# Mutating a minibinder against a bacterial DUF4296 protein

The target is a bacterial DUF4296 domain-containing protein.

Target sequence: MKQMFFFALLAFGLSCSNQVVPKPDRVLSLDQMESIVYDMAVLNAAVAADRSQFKAQSITPLGYIYKKYEIDSTVYAQNDLYYASKPLEYEVIYRRVEKRLQALKTTYDQAAKASSALE

Starting minibinder: SREERREKIVEELEKKAAEKGKEPLAEPFLDILEDVLEVYGDSEEGEEFYESLGQIFKNIIENN

Predicted complex (target, then binder):
């Protein structure tokens, strides 16, 4: 029966090989992605500065961003994946955000790099 | 009133930034606070969120 396990293992390997990232039904522009990523970086820094300010509130920083841009986690995740599959466009978004954050002193440069929610 | 509390938050942010010679840093924070007001309007939940961010932004300016 070891051969049946071997064939099953091969089938699993084959099913993982065919990934082209599909275009989202709702494509966010480069400008929209830049604005969202920038706001996330700033608000993540605010949370890191004082987490206790947000513990009891019904509105979260991420919930605010989703409401502001009229998106949800699915739309954002699909667009993040889509642009991540396009390294030149993803680099444009990231570079623009970094430039804006550098105008906010060193503290926000660290916050932008530490923002794991963007990774 | 809510409007008076918001005006005080903005005034304190501008004052702290000026005291630290960091006026350019206050502008992005004030822009975010304005966006919060536009998104949530004059709601109790939105006001609580606005005040929390305002206090954090003021503390960030003061400590840096």

All structures and outcomes here are computed predictions, untested by experiment.

1. Does the binder mutation p.Phe49Trp tend to improve or spoil predicted binding? It tends to spoil it badly. In the starting design, Phe49 on helix 3 nestles among the target's Phe54, Ile59, Thr60, Pro61 and Tyr64, with a backbone hydrogen bond to Gln57. The mutant cannot be placed reliably, suggesting that the larger indole ring does not fit.

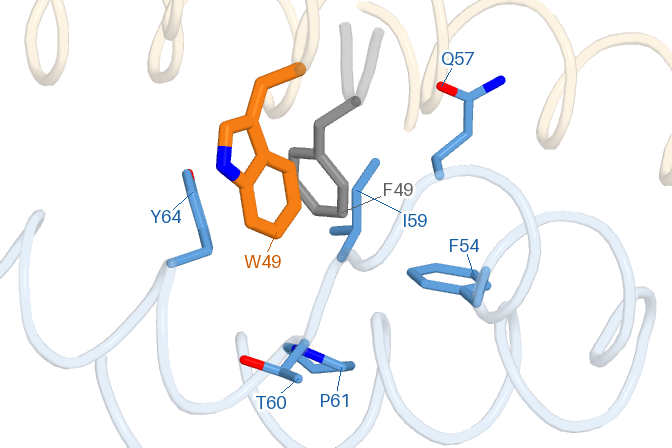
The p.Phe49Trp site, with the old side chain gray, the new one orange, and target residues including Phe54, Ile59 and Tyr64 blue. Dashes in these pictures mark polar contacts in a single prediction; only those that persist from model to model count as bonds in the text.

2. Does p.Pro28Leu leave predicted binding intact? Yes, and it improves it. Both side chains meet the target's Leu104 from helix 2, but leucine may offer more hydrophobic surface and suit the helix better. Elsewhere, binder Glu45 gains contact with target Ser58, while binder Asp35 loses its packing against target Lys68. This mutant becomes the running best.

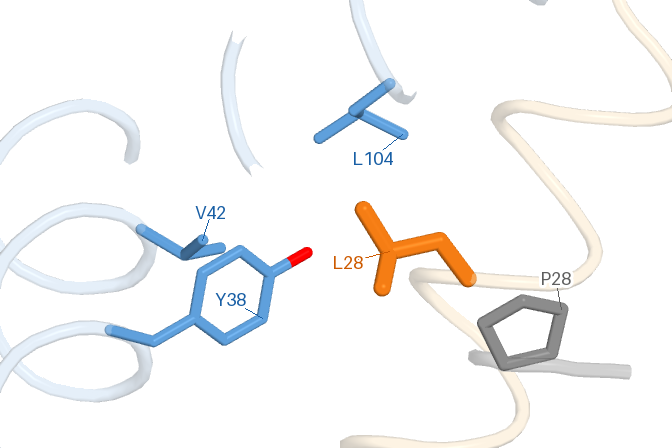
The p.Pro28Leu site beside target Tyr38, Val42 and Leu104.

3. Does p.Ile61Leu cost anything in predicted binding? No, binding holds about level. Neither side chain makes lasting contact with the target from this helix 3 position, which may be why the exchange matters little. The running best keeps Ile61.

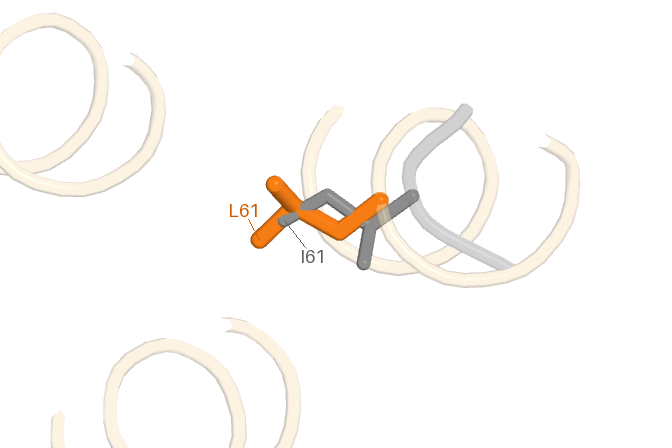
The p.Ile61Leu site, with no target residue near enough to draw.

4. Is the p.Gly21Phe mutant predicted to bind more strongly? No, it appears comparable. The binder's loop glycine only grazes target Ala111 and Ser115, whereas phenylalanine lies against Ser115 and Leu118. This added contact near the end of the target chain brings no evident benefit, and Gly21 stays.

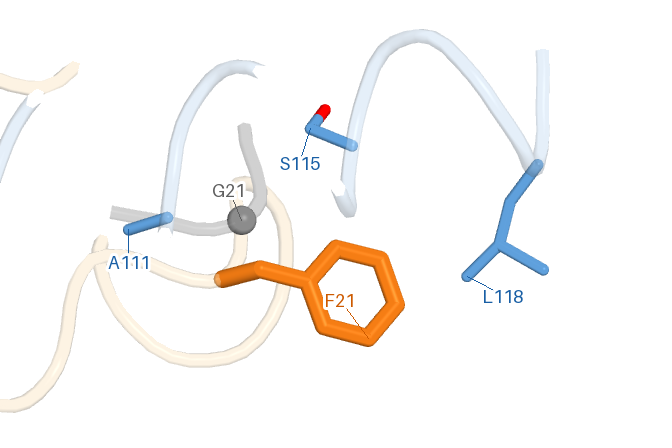
The p.Gly21Phe site with target Ala111, Ser115 and Leu118.

5. Do p.Glu45Asp and p.Glu47Gln together tend to improve or spoil predicted binding? They tend to improve it. On helix 3, Asp45 keeps the glutamate's contacts with target Ser58 and Ile59 and adds a hydrogen bond to Ser58. Position 47 has no regular target partner before or after. The shorter acid may be better placed for the serine, but neither mutation is tested alone. Both enter the running best.

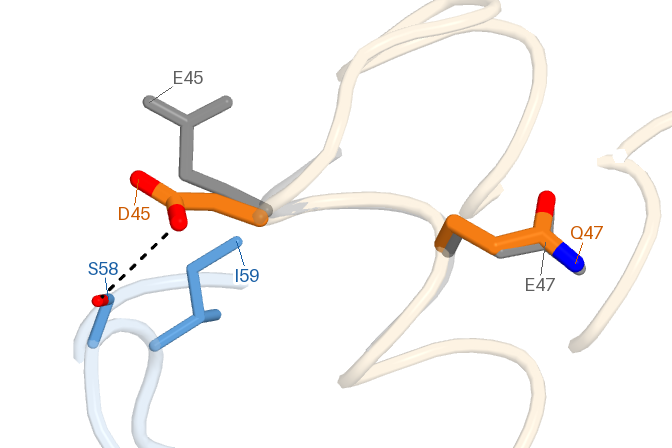
The p.Glu45Asp and p.Glu47Gln sites, shown with target Ser58 and Ile59.

6. Does pairing p.Phe49Leu with p.Ile60Phe leave predicted binding intact? No, it impairs it. Leu49 still reaches target Phe54, Ile59 and Tyr64 but gives up Ala56, Thr60 and Pro61. Phe60, also on helix 3, meets target Ala46 and Ala49 just as isoleucine does. Binder Ile32 and Phe57 gain target Leu43, while binder Ile56 loses target Asp50. Leucine may underfill its site, though the added bulk at 60 could also matter. Both mutations are dropped.

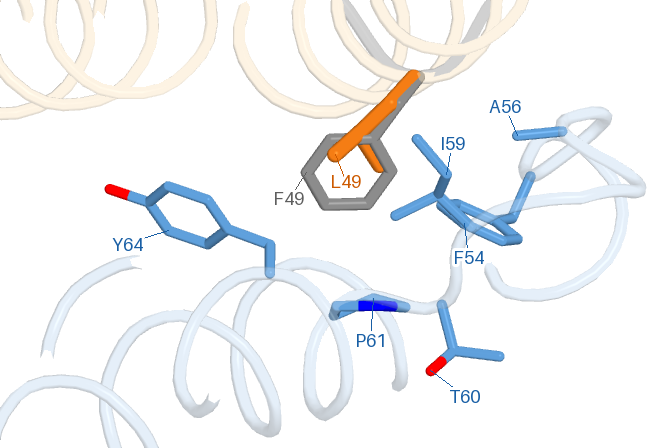
The p.Phe49Leu site among target Phe54, Ala56, Ile59, Thr60, Pro61 and Tyr64.

7. Does p.Phe57Ile cost anything in predicted binding? Yes, binding weakens. Phe57 on helix 3 rests against target Ala46, a contact isoleucine does not maintain. Binder Pro24 and Leu28 also lose target Thr107 and Leu104, respectively. A short side chain branched near the backbone may alter how the helices sit. Phe57 stays.

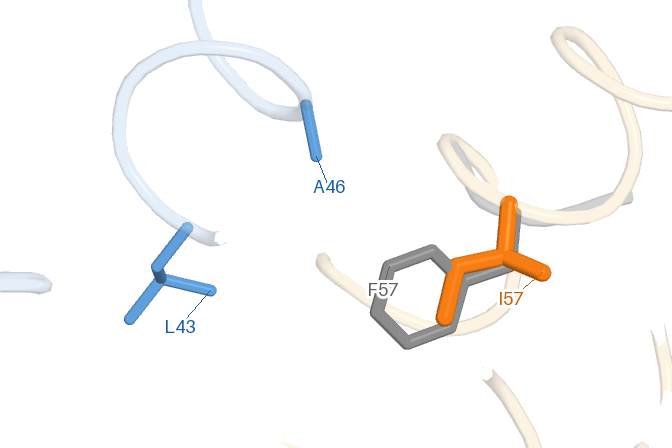
The p.Phe57Ile site near target Leu43 and Ala46.

8. Is the p.Ser52Thr mutant predicted to bind more strongly? No, it appears comparable. Ser52 on helix 3 touches target Phe54 and hydrogen-bonds to the backbone of Lys55 and Ala56. Threonine touches Gln53 and Phe54 and bonds to Gln57 instead, while several other contacts shift. The target's loop seems to accommodate either small hydroxyl side chain. The running best is unchanged.

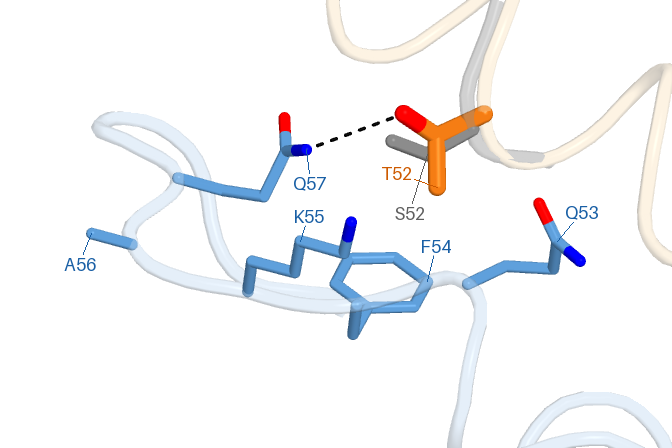
The p.Ser52Thr site alongside target Gln53, Phe54, Lys55, Ala56 and Gln57.

9. Which way does p.Phe57His tend to move predicted binding? It tends to spoil it severely. Where phenylalanine lies against target Ala46, the histidine mutant yields no trustworthy complex. A ring alone seems insufficient, and polar imidazole may be unwelcome in these nonpolar surroundings. The mutation is discarded.

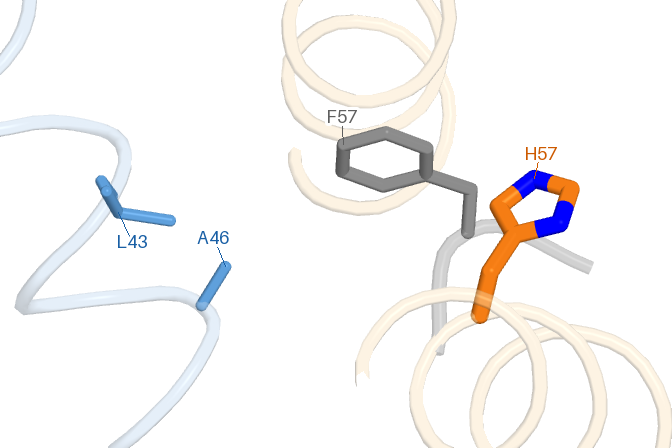
The p.Phe57His site near target Leu43 and Ala46.

10. Does combining p.Val36Thr and p.Leu53Phe leave predicted binding intact? No, it impairs it greatly. On helix 2, Thr36 retains valine's contact with target Tyr64. On helix 3, Phe53 keeps leucine's partners, target Leu43 and Phe54, and adds Ala46, Val47 and Pro61, while binder Ile56 loses Val47. The longer set of contacts does not explain the decline. Crowding at 53 or a poorly satisfied hydroxyl at 36 could be responsible, and neither mutation is kept.

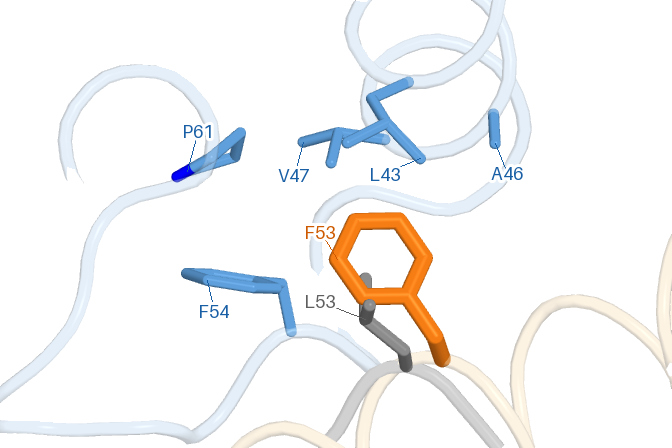
The p.Leu53Phe site among target Leu43, Ala46, Val47, Phe54 and Pro61.

11. Does p.Leu53Gly cost anything in predicted binding? Yes, a great deal is lost, and the binder's position becomes uncertain. Glycine has no side chain to replace leucine against target Leu43 and Phe54. It probably leaves a cavity and may loosen helix 3 as well. Leu53 stays.

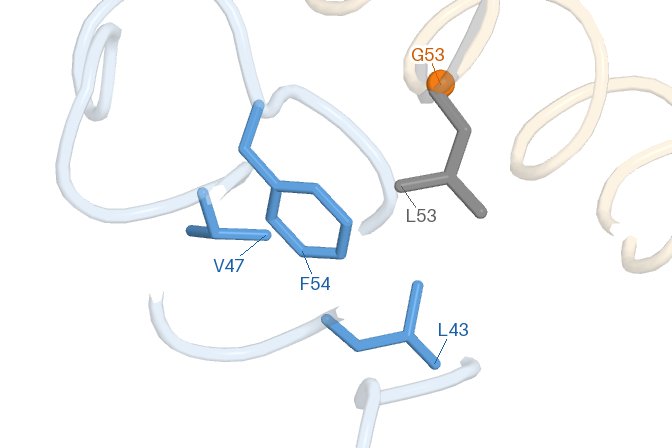
The p.Leu53Gly mutant laid onto the earlier design's pose, with target Leu43, Val47 and Phe54.

12. Is the mutant carrying p.Ile32Arg and p.Ile60Arg predicted to bind more strongly? No, it appears to bind far more weakly. In the running best, Ile32 on helix 2 brushes target Val42, Leu43 and Tyr64, and Ile60 covers target Ala46 and Ala49. With the arginines, no dependable binding arrangement emerges. Long, charged side chains probably suit these hydrophobic surfaces poorly, although their separate effects are unknown. Both isoleucines remain.

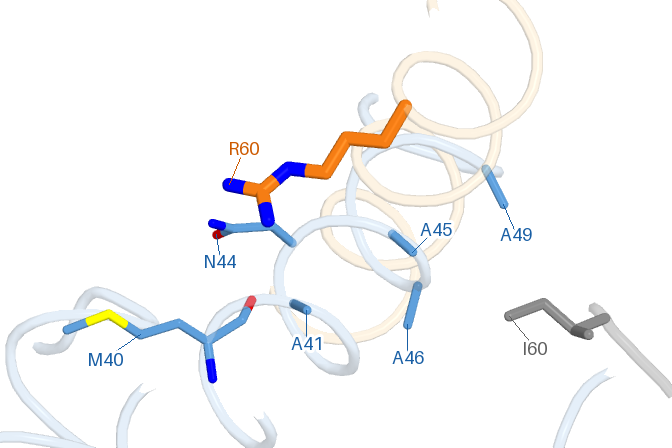
The p.Ile60Arg site laid onto the earlier design's pose, with target residues including Asn44, Ala45, Ala46 and Ala49.

13. Does p.Phe49Pro tend to help or harm predicted binding? It tends to harm it greatly, leaving no credible docked structure. Proline cannot span the target surface that phenylalanine covers, from Phe54 to Tyr64, and it may distort helix 3 because it lacks a backbone NH. The running best keeps Phe49.

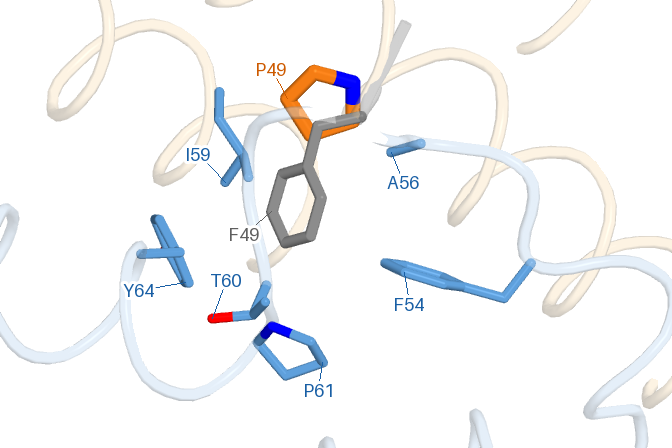
The p.Phe49Pro mutant laid onto the earlier design's pose, with target residues including Phe54, Ile59, Pro61 and Tyr64.

14. Do p.Phe57Met and p.Asn64Ile leave predicted binding intact? Yes, essentially untouched. Met57 lets go of target Ala46, and Ile64, at the binder's tail, still touches target Tyr108 but lacks asparagine's hydrogen bond to it. Binder Phe49 and Ser52 gain hydrogen bonds to target Gln57, while binder Asp45 and Glu48 lose contacts with that loop. Unless these changes compensate, the Ala46 contact is dispensable, and flexible, nonpolar methionine may fit where isoleucine and histidine do not. Neither mutation is adopted.

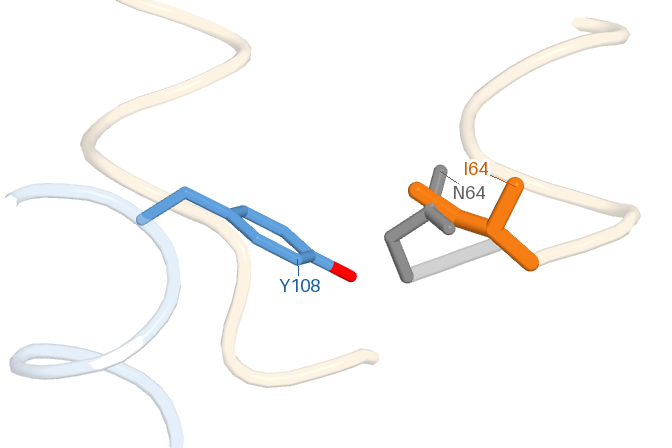
The p.Asn64Ile site beside target Tyr108.

15. Does p.Leu53Glu with p.Ile60Leu cost anything in predicted binding? Yes, the loss is large, and the complex cannot be modelled with confidence. Leu53 normally meets target Leu43 and Phe54, and Ile60 meets target Ala46 and Ala49. Burying a carboxylate at 53 seems a likelier cause than the conservative exchange at 60, but the pair does not separate them. Both are set aside.

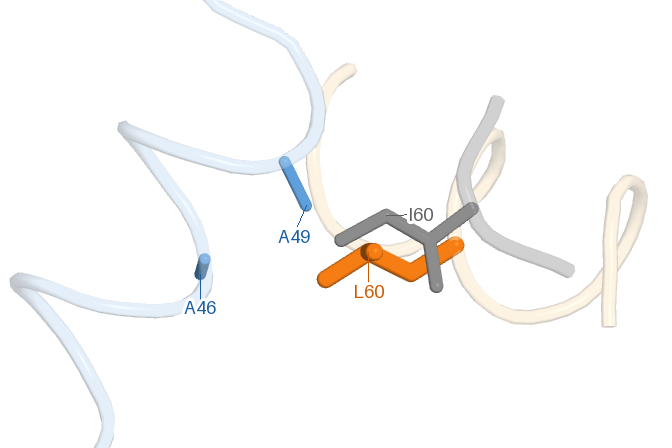
The p.Ile60Leu site with target Ala46 and Ala49.

16. Is the mutant with p.Val39Ala and p.Tyr40Phe predicted to bind more strongly? No, it appears to bind much more weakly. Val39 on helix 2 fits against target Tyr64, Lys67 and Lys68, whereas alanine only skims Lys67. Phe40 keeps tyrosine's contacts with target Ile59, Tyr64 and Lys67. Binder Asp45 and Glu48 also lose contacts along target Ala56 to Ser58. Lost bulk at 39 is a plausible cause, though the missing hydroxyl at 40 may contribute. The running best stands.

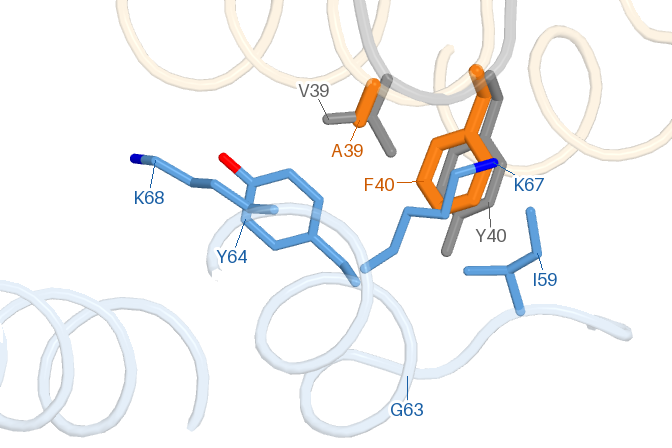
The p.Val39Ala and p.Tyr40Phe sites with target Ile59, Gly63, Tyr64, Lys67 and Lys68.

17. Does p.Gln55Ala tend to improve or spoil predicted binding? It seems to do neither. Alanine still touches target Gln53 from helix 3, although binder Leu53 loses contact with target Phe54. Glutamine's amide apparently adds little here, but with no gain from the mutation, Gln55 stays.

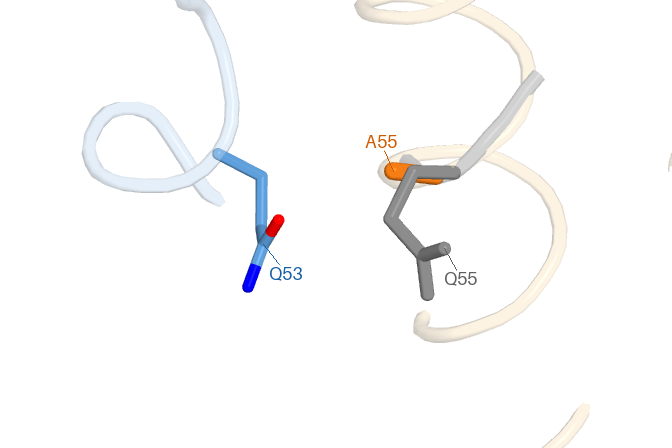
The p.Gln55Ala site beside target Gln53.

18. Does p.Asp35Val leave predicted binding intact? No, it impairs it severely. Asp35 on helix 2 forms a salt bridge with target Lys68, which uncharged valine cannot make, and the mutant finds no convincing placement. The charge pair may help hold this helix in register. Asp35 is retained.

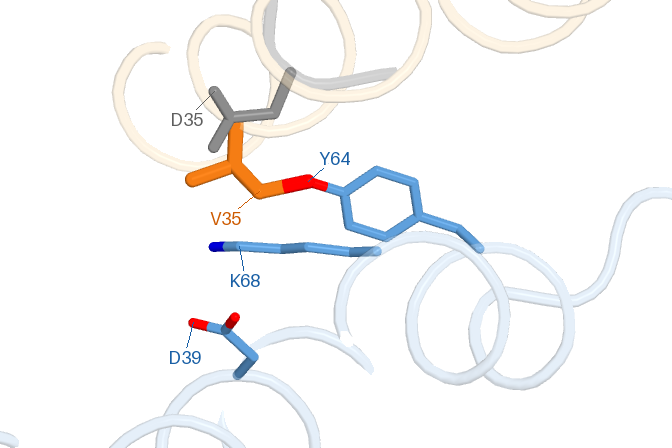
The p.Asp35Val site with target Asp39, Tyr64 and Lys68.

The best design overall is mutant 5, carrying p.Pro28Leu, p.Glu45Asp and p.Glu47Gln. It is predicted to bind far better than the starting design, with a confidently modelled interface.

Final minibinder: SREERREKIVEELEKKAAEKGKEPLAELFLDILEDVLEVYGDSEDGQEFYESLGQIFKNIIENN

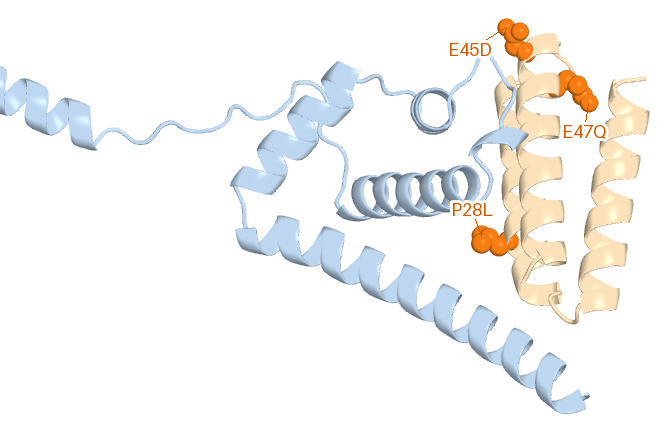
The whole final complex, with the target pale blue, the binder pale orange and side chains that differ from the start as orange spheres.

For this target, the predictions favor well-fitted hydrophobic side chains on binder helices 2 and 3. Helix 3 does best with phenylalanine at 49, against the target's Phe54 to Tyr64 stretch, and leucine at 53, against target Leu43 and Phe54. Binder Ile56 and Ile60 extend this surface over target Ala46, and position 57 favors phenylalanine or possibly methionine. On helix 2, leucine is preferred to proline at 28, facing target Leu104, while Val36, Val39 and Tyr40 gather around target Tyr64.

Among polar contacts, the predictions favor aspartate at binder position 35 for target Lys68 and accept serine or threonine at 52. They also favor Asp45, bonded to target Ser58, though only as tested alongside Gln47. Binder positions 21, 55 and 61 tolerate the replacements tried.

The predictions argue against tryptophan or proline at 49, glycine at 53, isoleucine or histidine at 57, and valine at 35. Paired mutations also caution against charge at 32, 53 or 60, extra bulk at 53, and smaller side chains at 39 or 49.